# Changes to a helical minibinder against a Nostoc WYL domain protein

The target was a WYL domain-containing protein from Nostoc, and the sequence used may represent only one of its domains.

Target sequence: METLRERGSQESLIQKSNILNPINKFRRCRERRRRDSNILLEAGWGLKLGSREDQQREIRGELELVQVQVRFFPEVMEFIQEGEKRHPKQDIKLGPKGKDGKPAYVDYIVKLPKRSLEEFCHWLYRFMGNAQFIYPQHLAEQHQKCAHALINRYSSKAP

The starting design, a 63-residue minibinder, faced the site with two helices.

Starting sequence: GDDDDVDRLYRRLDFLRDIYYYLFHFLFENNGGGSVRALLILERIFRRMEKEIKFELIERRLN

The site combined helices and loops, with hydrophobic target residues such as Leu41, Leu47 and Phe79 lying among charged ones such as Arg33, Glu84 and Arg86. All structures and effects on binding described here were computed, not measured. Each design was made from the current lead, the best design up to that point, and compared with it.

## 1. L39Y, R44P, L57A and E59R

In the binder's second helix, Leu39 touched target Phe79 and Leu57 touched target Leu47, while Arg44 and Glu59 formed salt bridges with target Glu84 and Arg34, respectively. Together, the changes were predicted to be damaging and were dropped. No reliable complex emerged. A helix-breaking proline or the charge reversal near Arg34 could have been responsible, but neither was tested alone.

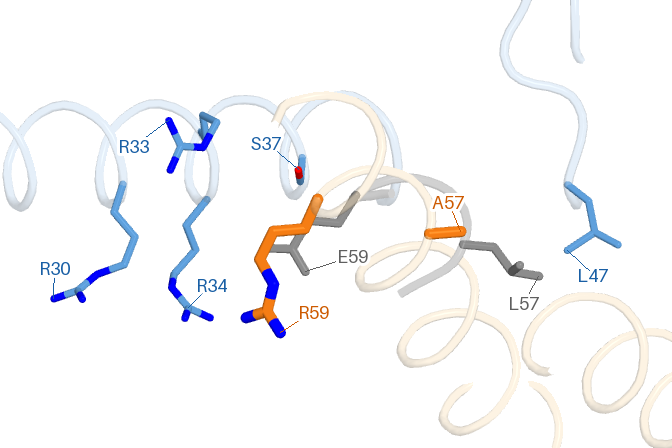
E59R and L57A near target Arg33, Arg34 and Leu47, with old side chains gray, new ones orange and target residues blue. In every panel, a dashed line is a polar contact in that particular model; the text goes by what most predictions agree on, which may be fewer bonds.

## 2. V36I

Binder Val36, in the second helix, rested against target Glu78. Isoleucine was predicted to be tolerated, with no clear gain, so valine stayed. Ile36 met the same glutamate, suggesting that the extra methyl group fitted but added little.

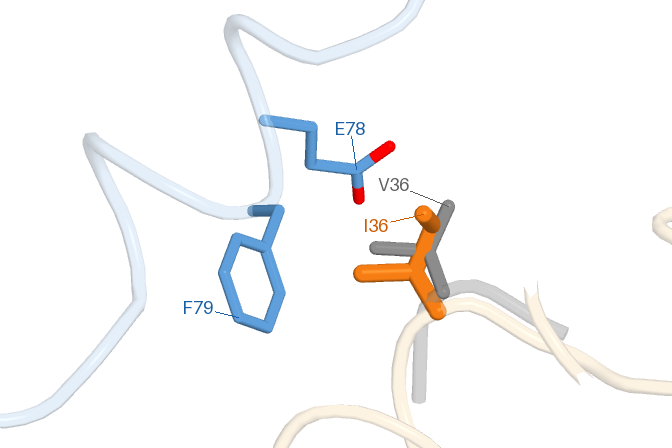
V36I beside target Glu78 and Phe79.

## 3. E43H

Farther along that helix, binder Glu43 lay against target Phe79 and formed a salt bridge with Arg86. The change was expected to reduce affinity and was discarded. The binder had no dependable placement, perhaps because a mostly neutral histidine could not replace the charge pairing.

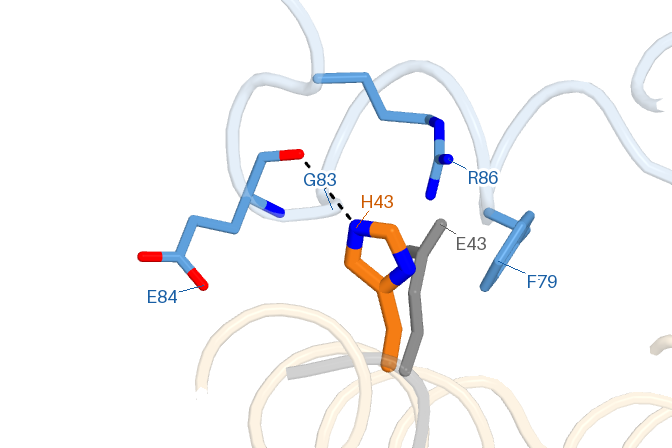
E43H with target Phe79, Glu84 and Arg86.

## 4. K51R

Binder Lys51, midway along the second helix, contacted target Leu41. This design was predicted to strengthen binding and became the current lead. Arg51 kept that contact and added a salt bridge to target Glu42, which its longer side chain probably reached more easily.

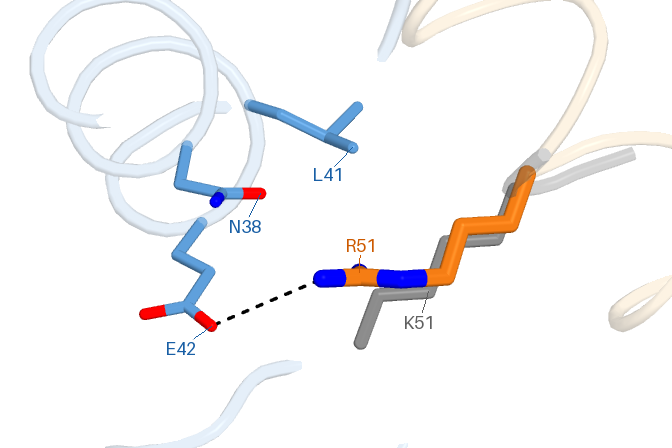
K51R near target Leu41 and Glu42.

## 5. F28L

In the first helix, binder Phe28 touched target Glu75 and Val76. The computed effect was neutral, and the change was not kept. Leu28 touched only Val76, while binder His25 gained contact with target Met128. The aromatic ring appeared dispensable.

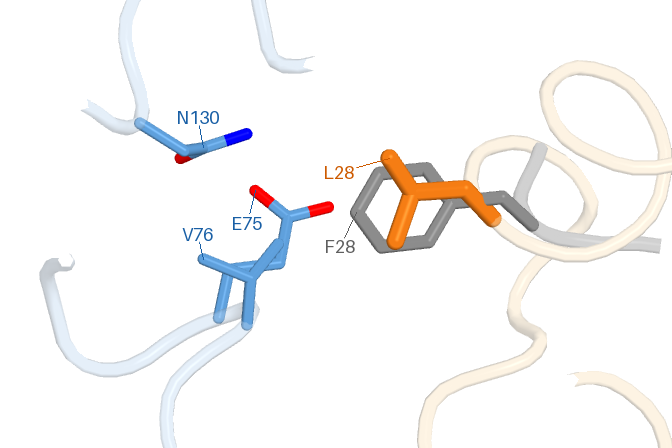
F28L beside target Glu75 and Val76.

## 6. R51L

Binder Arg51 lay against target Leu41 and paired with Glu42. Leucine was computed to be strongly unfavorable, so arginine remained. No trustworthy complex was obtained. A purely hydrophobic side chain may have been a poor neighbor for the glutamate, even with Leu41 nearby.

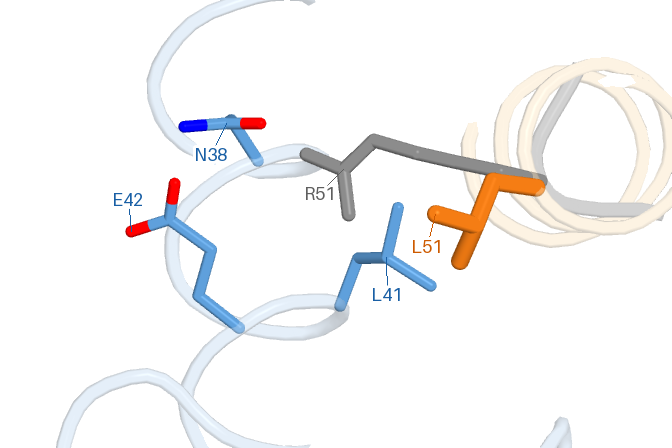
R51L with target Asn38, Leu41 and Glu42.

## 7. L40H

Binder Leu40, in the second helix, nestled against target Phe79 and Glu82. Histidine was predicted to weaken binding greatly and was rejected. The binder's position became uncertain, plausibly because a rigid, polar ring fitted badly where leucine had covered Phe79.

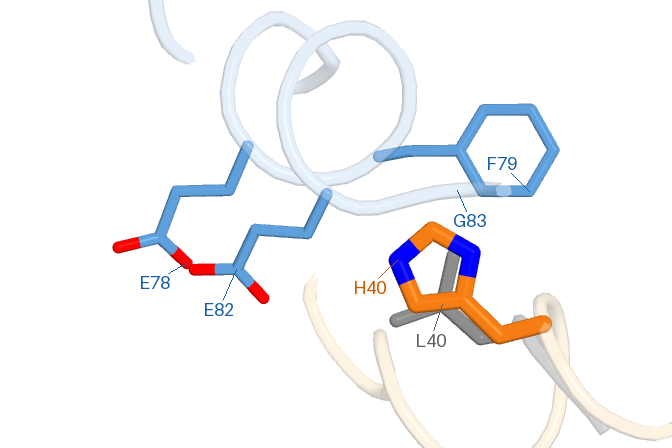
L40H near target Phe79, Glu82 and Gly83.

## 8. L13Y

Binder Leu13, in the first helix, touched target Leu47. The change was predicted to be advantageous, making this design the current lead. Tyr13 still met Leu47, and binder Ile53 joined it there. Binder Lys54 gained hydrogen bonds to the backbone of target Leu41 and Ala43, while binder Phe55 lost contact with target Arg34, Ser37 and Asn38. The larger ring may have reseated the binder around the Leu47 loop.

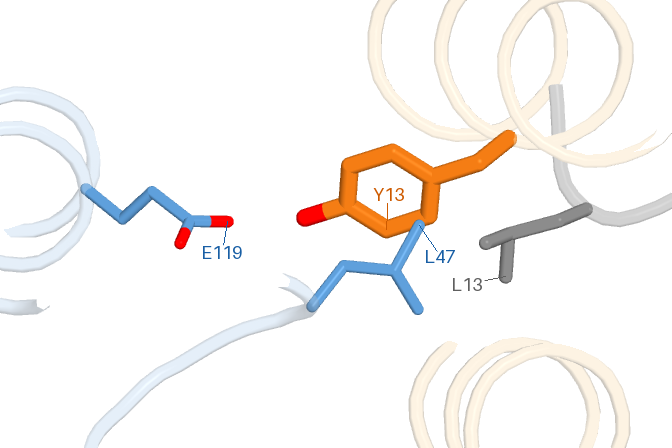
L13Y with target Leu47 and Glu119.

## 9. R61M

Near the end of the second helix, binder Arg61 hydrogen-bonded to the backbone of target Gly50 and touched Gln55 and the like-charged Arg52. Methionine was predicted to be tolerated but offered no advantage, and was not adopted. It touched target Leu49 and Gln55 and kept a main-chain hydrogen bond to Arg52. Elsewhere, binder Tyr13 hydrogen-bonded to target Glu119, and binder Glu50 came close to that same acid. Relief of the repulsion from Arg52 may have offset the lost Gly50 bond.

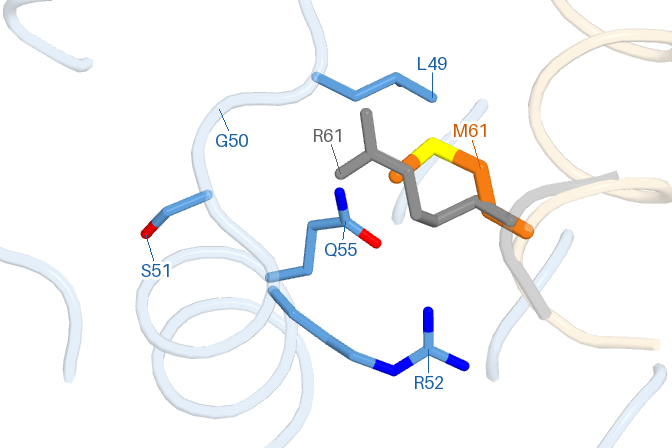
R61M among target Leu49, Gly50, Arg52 and Gln55.

## 10. Y10D, G33A, E50D and L62E

Binder Tyr10 contacted target Leu47, the loop residue Gly33 had no lasting partner, and Glu50 grazed target Gly46 and Leu47. Binder Leu62 covered target Asp36, Ser37 and Leu40. The set was expected to reduce affinity sharply and was abandoned. Asp10 and Asp50 only brushed Leu47, Ala33 stayed unengaged, and Glu62 scarcely reached Ser37. Hydrogen bonds from binder Glu59 to Ser37 and Asn63 to target Arg33 also disappeared. Placing acids near Leu47 and Asp36 may have hurt, though no single change could be blamed.

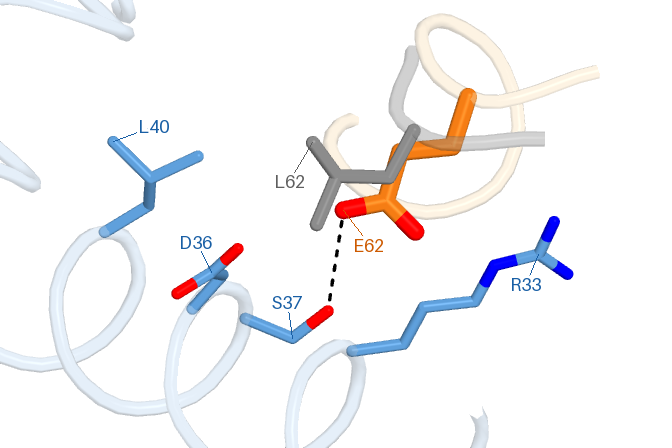
L62E near target Asp36, Ser37 and Leu40.

## 11. E43I

Binder Glu43 touched target Phe79 and held its salt bridge with Arg86. The prediction for isoleucine was severely damaging, and the current lead stood. Ile43 made no persistent target contact, binder Arg47 sat close to the like-charged Arg86, and binder Ile53 and Lys54 lost contact with target Leu47 and Leu49, respectively. The glutamate had probably both anchored the helix and offset the neighboring positive charges.

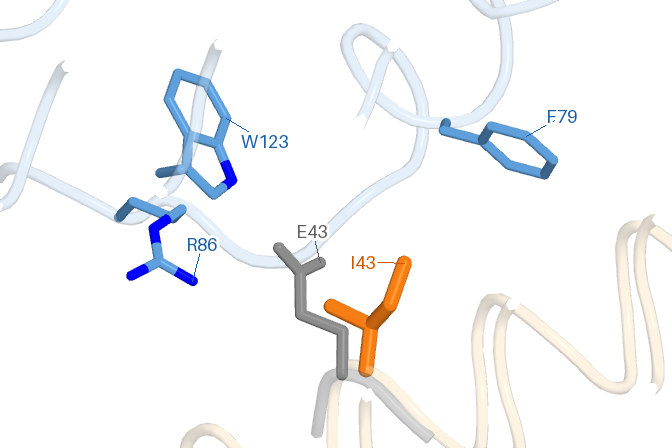
E43I with target Phe79, Arg86 and Trp123.

## 12. E43L

Leucine replaced the same binder glutamate, next to target Phe79 and Arg86. It was predicted to weaken binding substantially and was not kept. No convincing complex formed. As with histidine and isoleucine, the missing negative charge was the simplest explanation.

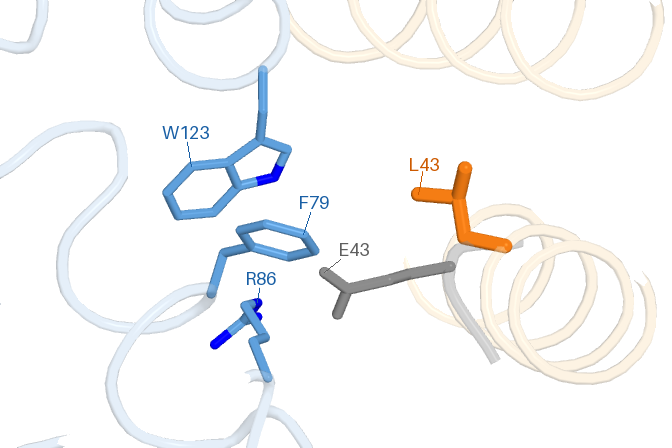
E43L laid onto the earlier design's pose, with target Phe79, Arg86 and Trp123.

## 13. F28K

In the current lead, binder Phe28 leaned on target Val76. Lysine was expected to leave affinity about the same, and phenylalanine was retained. Lys28 formed a salt bridge with target Glu75 instead, while binder Lys54 lost contact with target Leu49. Position 28 seemed able to use either hydrophobic contact or charge pairing.

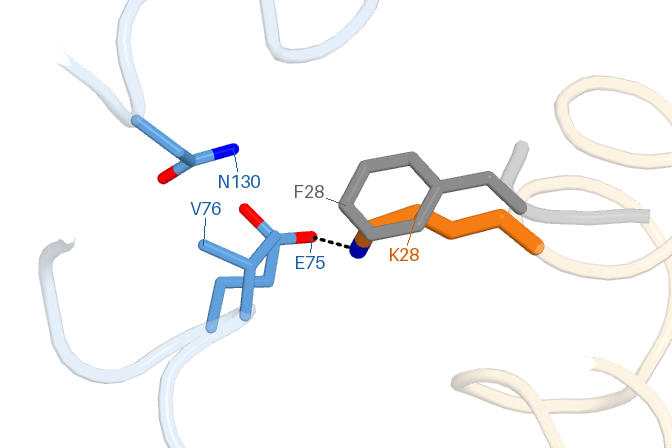
F28K beside target Glu75 and Val76.

## 14. Y13R, H25I, L40V and L62I

Binder Tyr13 touched target Leu47, and His25 lay against target Arg126 and Met128, hydrogen-bonding to the Arg126 backbone. Binder Leu40 met target Phe79 and Glu82, and Leu62 met target Asp36, Ser37 and Leu40. The combination was computed to be unfavorable and was set aside.

Arg13 kept Leu47 and paired with target Glu119, and Val40 kept its neighbors and added target Gly83. However, Ile25 lost steady contact and Ile62 touched only Ser37. Binder Glu50 settled against Leu47 as Tyr10 left it, and binder Arg61 and Asn63 lost hydrogen bonds. These scattered losses may have outweighed the gains.

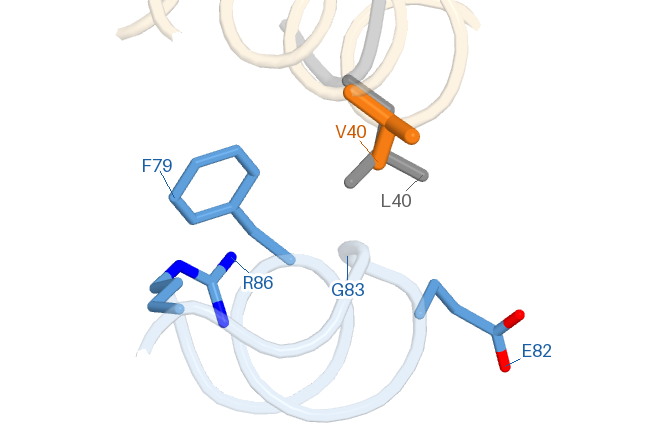
L40V near target Phe79, Glu82 and Gly83.

## 15. Y10Q, H25D, E50K and R51N

Binder Tyr10 contacted target Leu47, His25 engaged target Arg126 and Met128, Glu50 skimmed target Gly46 and Leu47, and Arg51 met target Leu41 and Glu42. This design was expected to enhance affinity, and all four changes passed into the current lead.

Asp25 formed a salt bridge with Arg126, Lys50 settled against Gly46, Gln10 only grazed Leu47, and Asn51 kept Leu41 without the Glu42 pairing. Target Glu119 gained a hydrogen bond from binder Tyr13 and a salt bridge from binder Arg17, while binder Lys54 lost its bond to the Leu41 backbone. Better charge matching around Arg126 and Glu119 was a plausible reason, although no change was isolated.

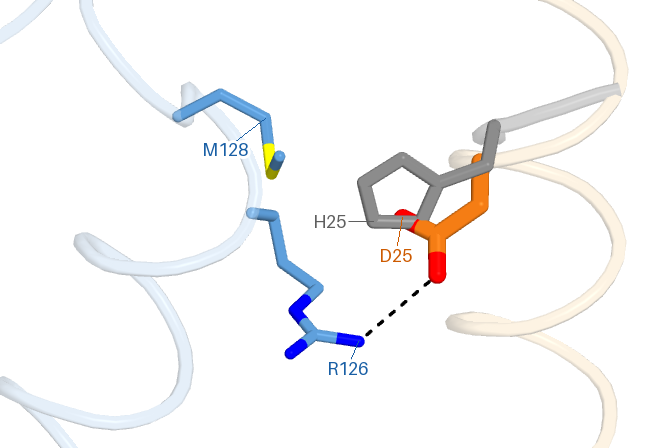
H25D with target Arg126 and Met128.

## 16. Y21R, E29D, L40K and L62M

In the first helix, binder Tyr21 lay against target His122 and Arg126 and hydrogen-bonded to the Trp123 backbone, while Glu29 had no regular partner. Binder Leu40 touched target Phe79 and Glu82, and Leu62 touched target Asp36 and Ser37. The changes were predicted to be highly damaging and were discarded. The complex could not be modelled reliably. New positive charges beside Arg126 and Phe79 were possible causes, but their effects could not be separated.

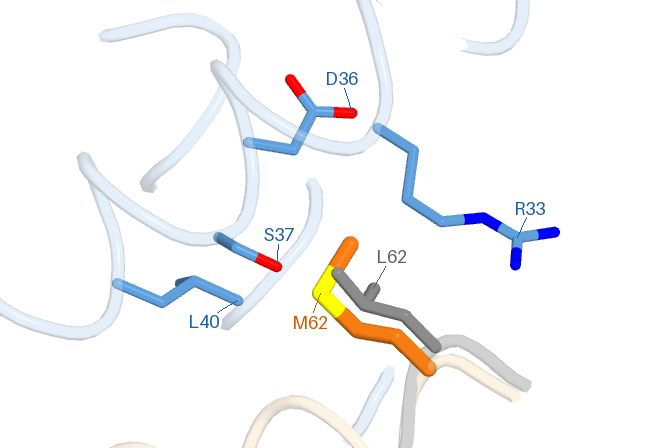
L62M laid onto the earlier design's pose, with target Asp36, Ser37 and Leu40.

## 17. R17W

Binder Arg17, in the first helix, formed a salt bridge with target Glu119. Tryptophan was expected to reduce affinity greatly, so arginine stayed. No credible placement was found, probably because the bulky, neutral ring removed the pairing and may have crowded its surroundings.

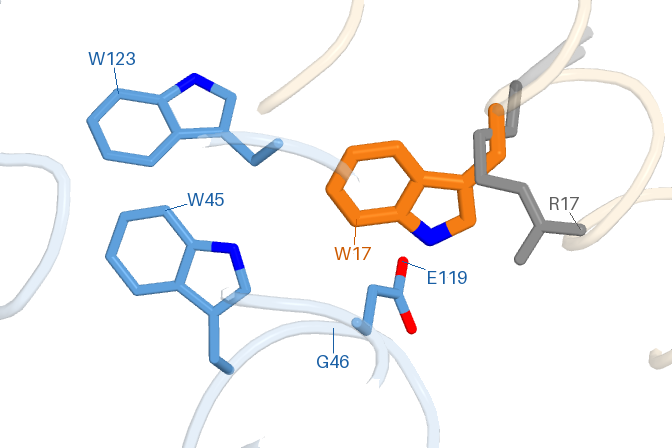
R17W laid onto the earlier design's pose, with target Trp45, Glu119 and Trp123.

## 18. V36H, E43W, R47Y and I53W

Along the second helix, binder Val36 touched target Glu78 and Phe79, and Ile53 touched target Leu47. Binder Glu43 and Arg47 formed salt bridges with target Arg86 and Glu84, respectively. The design was computed to be very unfavorable and was dropped. It gave no dependable complex. Losing Glu43 had been costly alone, and the added rings may have compounded that.

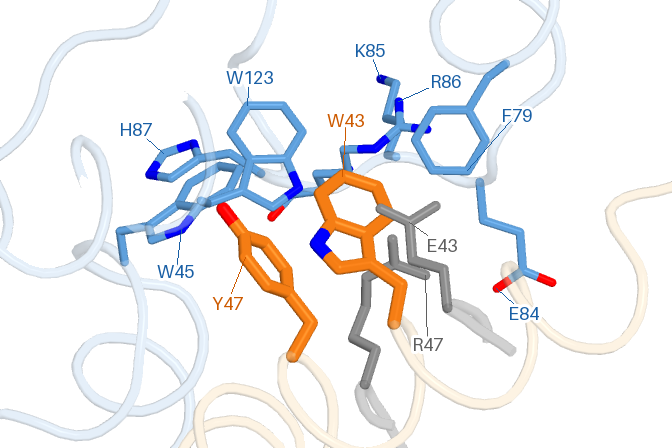
E43W and R47Y laid onto the earlier design's pose, with target Phe79, Glu84 and Arg86.

## What the predictions favored

Design 15 was the best overall, with a confidently modelled interface and far stronger predicted binding than the start. It differed from the start by Y10Q, L13Y, H25D, E50K and K51N.

Final sequence: GDDDDVDRLQRRYDFLRDIYYYLFDFLFENNGGGSVRALLILERIFRRMKNEIKFELIERRLN

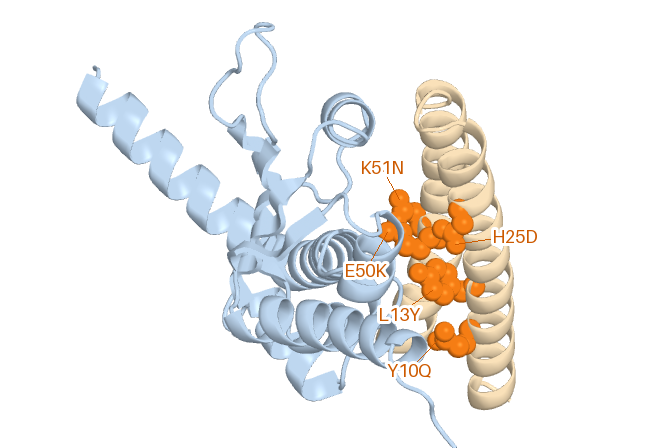
The final complex, with the target pale blue, the binder pale orange and side chains that differ from the start as orange spheres.

The predictions favored hydrophobic contact at two target patches. Binder Phe24, Val36, Leu39 and Leu40 surrounded target Phe79, while binder Tyr13, Ile53, Lys54, Leu57 and Ile58 covered target Leu47 and Leu49. Tyrosine outperformed leucine at binder position 13, and leucine outperformed histidine at 40.

They also favored matched charges, most clearly binder Glu43 against target Arg86 and binder Arg17 against target Glu119. Binder Asp25 paired with target Arg126, beside binder Tyr21, and binder Arg44 and Arg47 paired with target Glu84, although these were never tested singly. Binder position 51 appeared to need a polar side chain, but not necessarily a salt bridge. Positions 28, 36 and 61 accepted the single changes tried without benefit.

The changes to avoid, according to the predictions, were uncharged replacements for binder Glu43, tryptophan at 17, histidine at 40 and leucine at 51.